Biochemist: Which surface of the target, a Mycoplasma Asp23/Gls24 family envelope stress response protein, does this nanobody cover?

The target sequence is MTEEQINELREGIVNSISTVPGLVGLVNKESQAQTLRVLTETNYGKGIDIIPTSKGVEIKIFIIASLNVRTEIVARELSSAVESYFKANNHKISKINIYIKGVK

The starting nanobody is QVQLQESGGGLVQAGGSLRLSCAASGSITSDYPWGWYRQAPGKQRELLASISSGDSTEYADSVKDRFTISRDNAKNTVYLQINSLKPEDTAVYYCNSYKPETPNYITFYWGQGTQVTVSS

Here is the predicted structure of the unmutated complex.
């Protein structure tokens, strides 16, 4: 899988999850809890890891979730949106990890 | 390595019934929370039924009188009984599970799906 293909998948993921209720925003995977900041549009890719494997693609998404929605529900809806997108583009997912770095 | 595998789909006449199965393996166990979903062509994947670790069940309003989720922990398998099938129930049916929330993240696993086709 090329770097261009991985970047296209990142953009597709961002677009697919942008309307999920309870998603405040993406965060850098390396962020510390006390310095968490929602990534700007040009840096959304820093909140998504795409790891090709022989069994399919592993996906890690790092987020801040809303206090007003159970984080389990937010994560489930993110996972469903990503699965729908990958199915439509004929990419197999092996697992999806949703890292809830903070709640606001 | 396949973590979740659906089976039991097929072609059925309207008014008929099927029992879908989802076999768990590896790090996933049937006593985790589970969900059954479906996705028709051109539509979003929708949640139909869920069962918690404590055996509490929830159903979408559109299916709650016709569908039943259950599990058999001895077989590490979760089921969806789908009754009184209608042509609009035609879709690929997916199971999913996740390891109960950990301090750091939630991991979701999805099956590959099983086709259900309901003829009029």

Structural biologist: One face of a helix and the strand beside it. Numbering each chain sequentially, the binder's CDR3 residues Ile106 and Phe108 pair through their backbones with the target's Ile98 and Ile96, while framework residues lie against the helix. Every structure and binding outcome here is computed, not measured.

Biochemist: Are Y98N, I106W and T107N, all in CDR3, neutral for binding?

Structural biologist: No, they are predicted to be detrimental. With no reliable pose, I can't say which matters. Originally, Tyr98 hydrogen-bonds to the target's Glu72, Ile106 touches its Glu72 and Ile100, and Thr107 bonds to its Asn97.

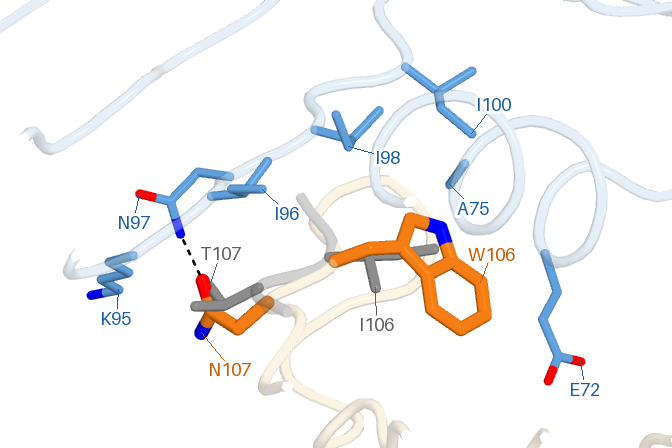
I106W and T107N near the target's Glu72 and Asn97, with old side chains gray, new ones orange and target residues blue. In every panel, a dashed line is a polar contact in that particular model; a bond that most other predictions lack is treated as absent in the text.

Biochemist: Does I106L give better affinity than the start?

Structural biologist: Yes, far better predicted affinity, so this candidate becomes the working design. Leucine keeps the backbone bond to the target's Ile98, though it loses isoleucine's packing. Elsewhere, the binder's Asn104 pairs with the target's Ile100, and framework Gln39 and Arg45 reach its Ser84. Perhaps the whole binder seats better.

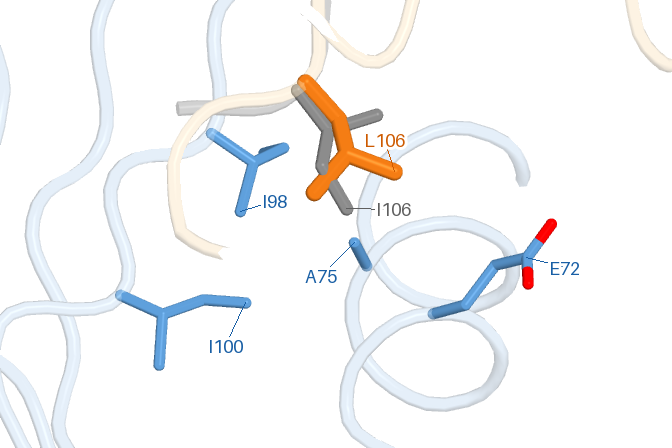
I106L beside the target's Glu72, Ala75, Ile98 and Ile100.

Biochemist: Does F108M, in CDR3, make the binder stick better?

Structural biologist: No, modelled binding is far worse, and the pose is uncertain. Phenylalanine lies against the target's Ala75, Arg76, Ser79 and Ile98, bridging helix and strand. Flexible methionine probably cannot substitute for that flat ring.

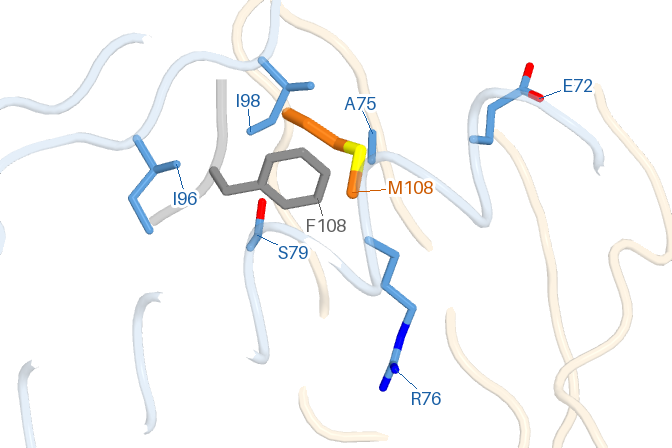
F108M among the target's Ala75, Arg76, Ser79 and Ile98.

Biochemist: Is combining E58D in CDR2 with Y105H and T107V in CDR3 a neutral change?

Structural biologist: No, it's predicted to help, and all three carry forward. Histidine keeps tyrosine's hydrogen bonds to the target's Asn97 and Tyr99. Valine still touches the target's Lys95 but lacks threonine's bond to Asn97, and neither residue at 58 makes steady contact. These contacts don't explain the gain.

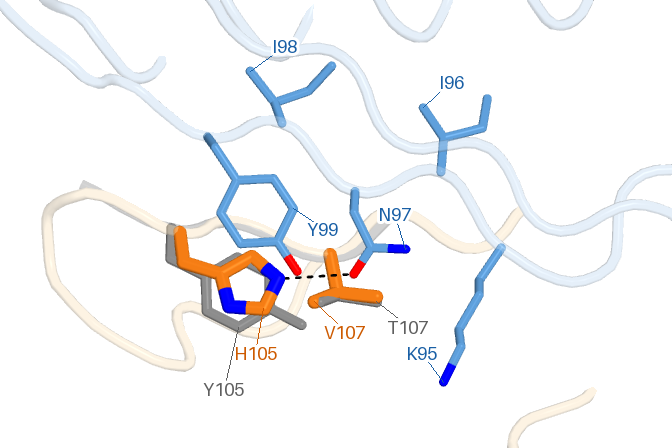
Y105H and T107V along the target's Lys95 to Tyr99.

Biochemist: Do P33N, in CDR1, and Y98W improve affinity?

Structural biologist: Yes, computed affinity rises, and both join the working design. Where tyrosine rested on the target's Glu72, the larger tryptophan also hydrogen-bonds to it and reaches Arg76. Asn33 grazes Glu72, whereas proline had no steady contact. Neither replacement can take sole credit.

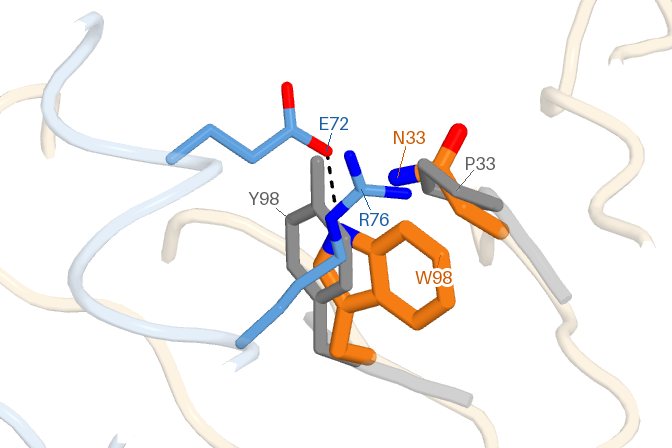
Y98W and P33N near the target's Glu72 and Arg76.

Biochemist: Does L106V tighten binding?

Structural biologist: No, predicted binding stays roughly where it is, so leucine remains. Shorter valine loses the packing leucine now has on the target's Glu72 and Ala75, but keeps the backbone bond to Ile98, suggesting that this packing is dispensable.

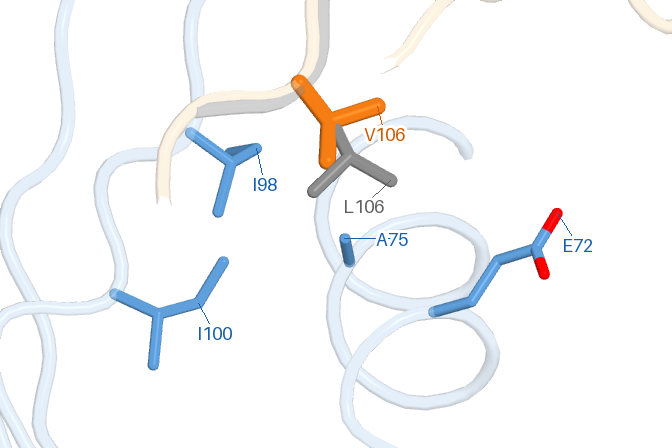
L106V beside the target's Glu72, Ala75 and Ile98.

Biochemist: Is W98R neutral?

Structural biologist: No, it's expected to be detrimental. Arginine only brushes the target's Glu72, losing tryptophan's hydrogen bond and its contact with Arg76, although the binder's Tyr37 now touches that residue. A positive charge may sit poorly so near Arg76.

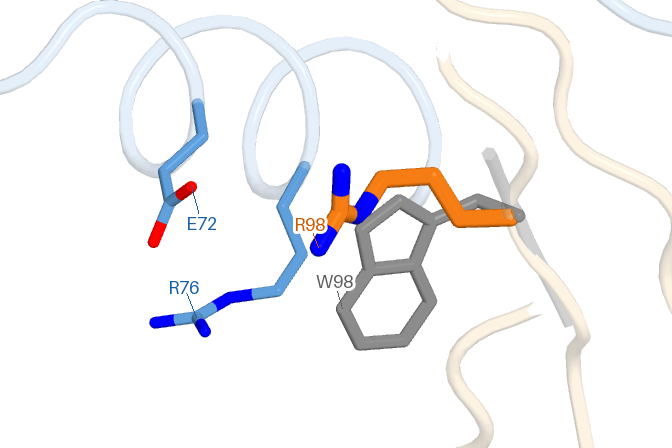
W98R beside the target's Glu72 and Arg76.

Biochemist: Do P103G, V107I and Y109H, all in CDR3, give better affinity?

Structural biologist: No, far poorer predicted affinity, without a dependable pose. Val107 and Tyr109 normally touch the target's Lys95. Pro103 has no steady contact, but glycine might loosen the loop. The effects can't be separated.

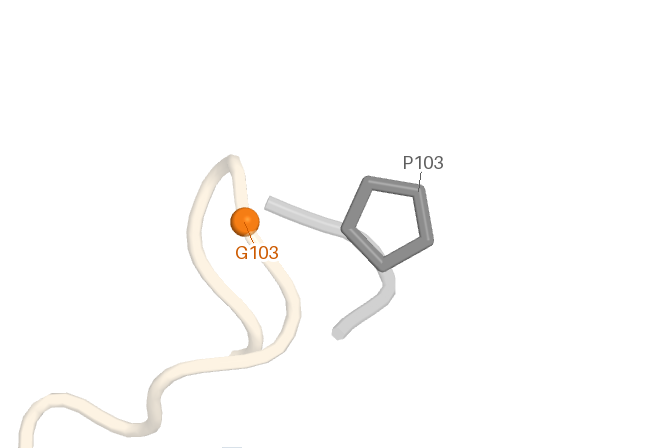
P103G, with the candidate laid onto the earlier design's pose and no target residue close enough to draw.

Biochemist: Does N104I, in CDR3, help it stick?

Structural biologist: No, modelled binding is about the same, so asparagine stays. Both residues bond to the target's Ile100 through the backbone, which needs no polar side chain.

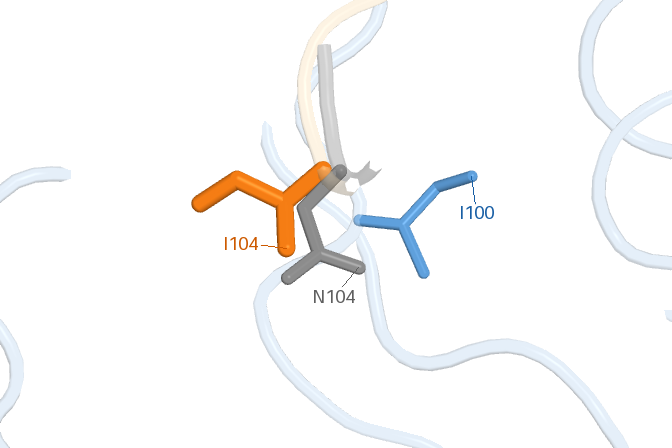
N104I beside the target's Ile100.

Biochemist: Are I28V, in CDR1, W98Y and H105Y neutral together?

Structural biologist: Yes, neutral in the prediction, and the working design stands. Tyr98 reproduces tryptophan's contacts with the target's Glu72 and Arg76. Tyr105 lies against the target's Asn97 and Tyr99, hydrogen-bonding only to the former, and position 28 makes no steady contact either way. Both CDR3 sites seem to accept alternative polar aromatics.

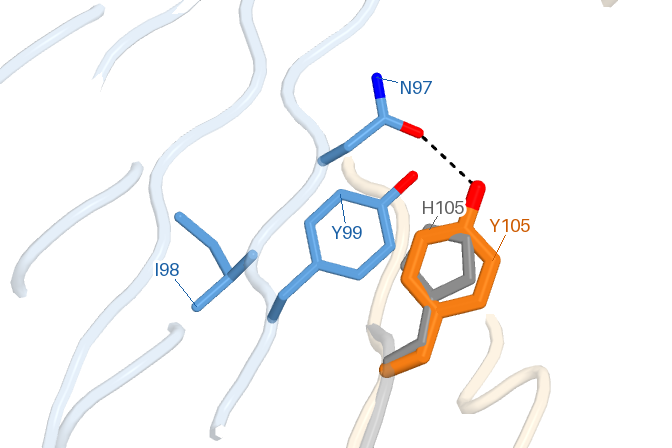
H105Y beside the target's Asn97, Ile98 and Tyr99.

Biochemist: Do L106E, V107I and F108P raise affinity?

Structural biologist: No, computed affinity falls sharply, and no convincing pose emerges. Proline lacks both the aromatic ring and the backbone NH used in strand pairing, while glutamate would bring negative charge near the target's Glu72. Either could be responsible.

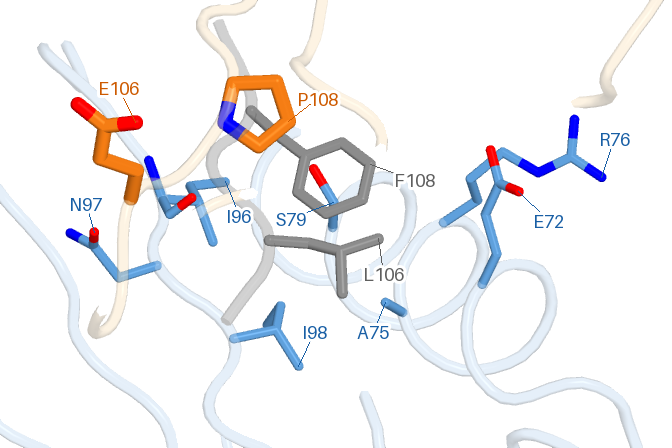
F108P and L106E near the target's Glu72, Arg76 and Ile96, laid onto the earlier design's pose.

Biochemist: Do D58E, W98Y and V107T improve binding?

Structural biologist: No, predicted binding is about level, and none is kept. Glu58 gains a salt bridge to the target's Arg76, Thr107 regains its bond to Asn97, and Tyr98 matches tryptophan's contacts. Extra polar bonds may merely repay the cost of shedding water.

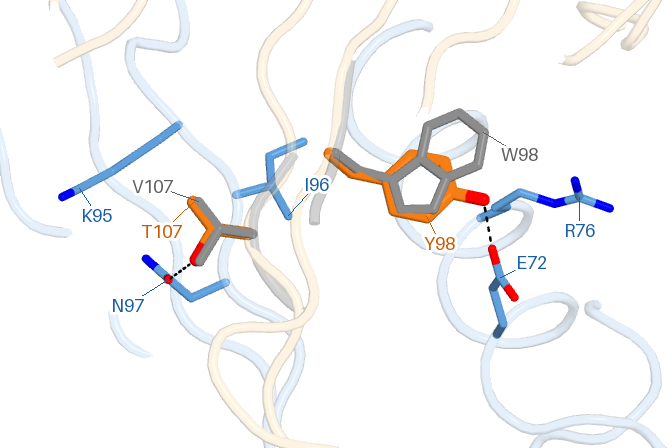
W98Y and V107T near the target's Glu72, Arg76, Lys95 and Asn97.

Biochemist: Is L106I with F108E neutral?

Structural biologist: No, it's predicted to be very detrimental. The binder shifts, both positions lose their strand pairing, and Glu108 only skims the target's Arg76. Isoleucine pairs normally in the starting design, so I suspect mainly the charge replacing the ring.

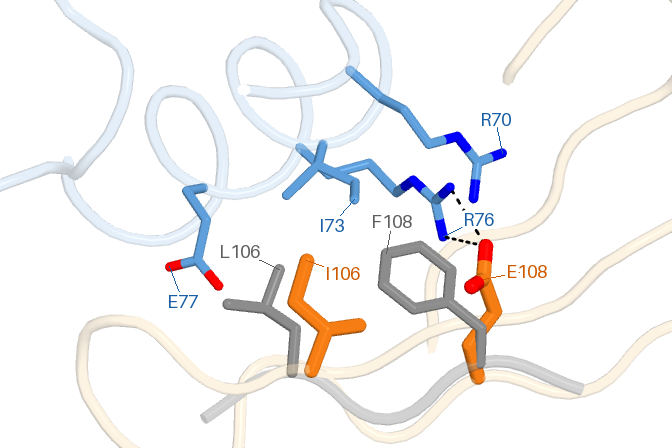
F108E and L106I near the target's Ile73, Arg76 and Glu77, with the old binder laid onto the new pose.

Biochemist: Do W98E and P103M give better affinity?

Structural biologist: No, expected affinity is much poorer, and the placement is unresolved. Glutamate would put a like charge where tryptophan bonds to the target's Glu72, though losing the binder's rigid Pro103 may also matter.

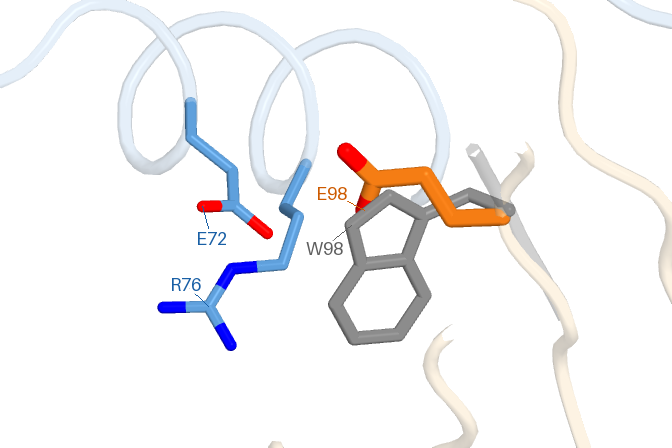
W98E near the target's Glu72 and Arg76, laid onto the earlier design's pose.

Biochemist: Do H105I, V107I and F108Y strengthen binding?

Structural biologist: No, they weaken it in the model. Tyr108 keeps phenylalanine's contacts and adds a bond to the backbone of the target's Arg76, but the binder's Trp98 loses touch with that residue. Ile107 still meets the target's Lys95, while Ile105 cannot make histidine's hydrogen bonds. Either loss might contribute.

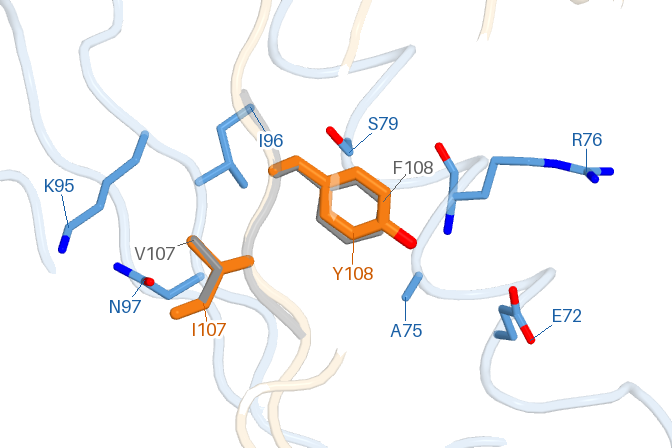
F108Y and V107I near the target's Arg76, Ser79 and Lys95.

Biochemist: Are P103W, L106R and F108W neutral?

Structural biologist: No, they're predicted to be strongly detrimental, leaving no trustworthy pose. Larger side chains at 106 and 108 could crowd the space between the target's helix and strand, but the loop's proline is gone too.

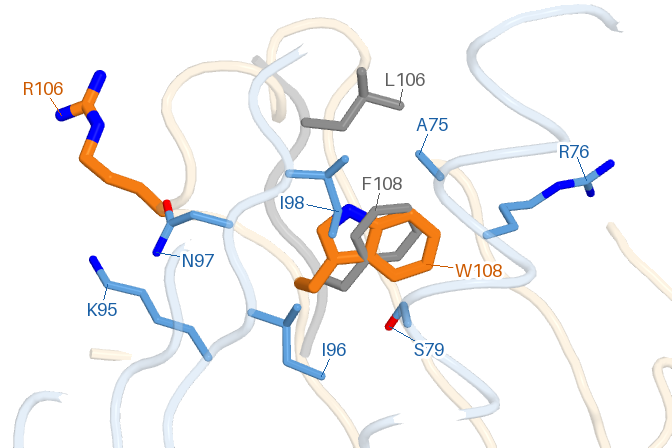
F108W and L106R near the target's Ala75, Ser79 and Ile98, laid onto the earlier design's pose.

Biochemist: Do L106F and Y109D improve affinity?

Structural biologist: No, modelled affinity is poorer. Phe106 keeps leucine's contacts and adds the target's Thr71 and Ile100, but Asp109 only grazes its Ser94 and Lys95. Tyrosine's packing on that lysine may be worth more than an opposite charge, or phenylalanine may be too bulky.

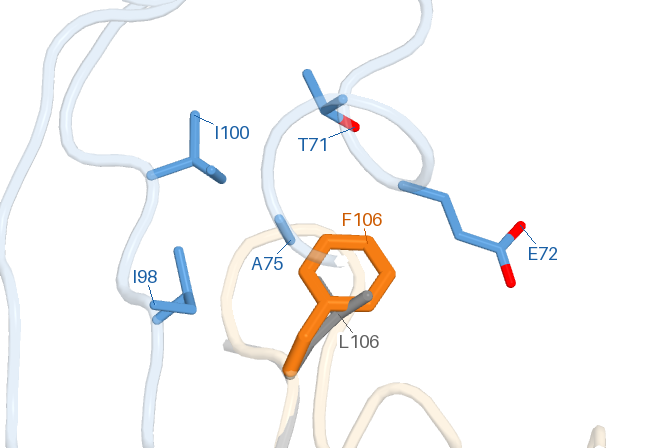
L106F among the target's Thr71, Glu72, Ala75 and Ile100.

Biochemist: Does N104R make it stick better?

Structural biologist: No, predicted binding is far worse, and the pose is in doubt. Asparagine and isoleucine both support backbone pairing with the target's Ile100, so arginine's length or charge may be the trouble, especially near the target's Lys101.

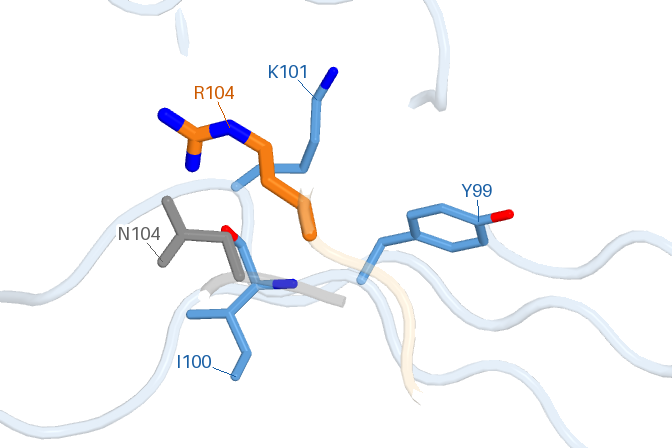
N104R near the target's Tyr99, Ile100 and Lys101, laid onto the earlier design's pose.

Biochemist: Which design comes out best overall?

Structural biologist: The one carrying P33N, E58D, Y98W, Y105H, I106L and T107V. It has a confidently modelled interface and far better predicted binding than the start.

Its sequence is QVQLQESGGGLVQAGGSLRLSCAASGSITSDYNWGWYRQAPGKQRELLASISSGDSTDYADSVKDRFTISRDNAKNTVYLQINSLKPEDTAVYYCNSWKPETPNHLVFYWGQGTQVTVSS

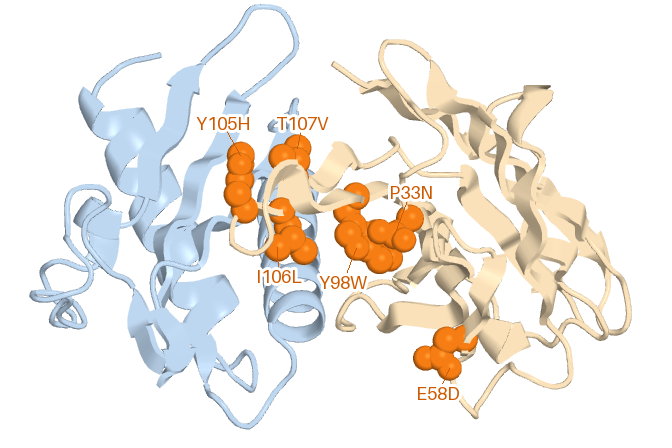
The final complex, with the target pale blue, the binder pale orange and side chains that differ from the start as orange spheres.

Biochemist: What does this target want from a binder?

Structural biologist: The predictions favor a CDR3 whose positions 104, 106 and 108 pair with the backbone of the target's Ile100, Ile98 and Ile96. They favor phenylalanine at 108, between helix and strand, leucine or valine at 106, and an uncharged residue at 104. Tryptophan or tyrosine at 98 suits the target's Glu72 and Arg76, and histidine or tyrosine at 105 suits its Asn97 and Tyr99. Valine or threonine at 107 and tyrosine at 109 cover its Lys95, while the binder's framework Gln39, Arg45 and Trp110 hold the helix.

Avoid replacing Phe108 or putting charge at 98 or 104. Charge at 106 and replacements of Pro103 or Tyr109 also look risky, though they appear only alongside other changes.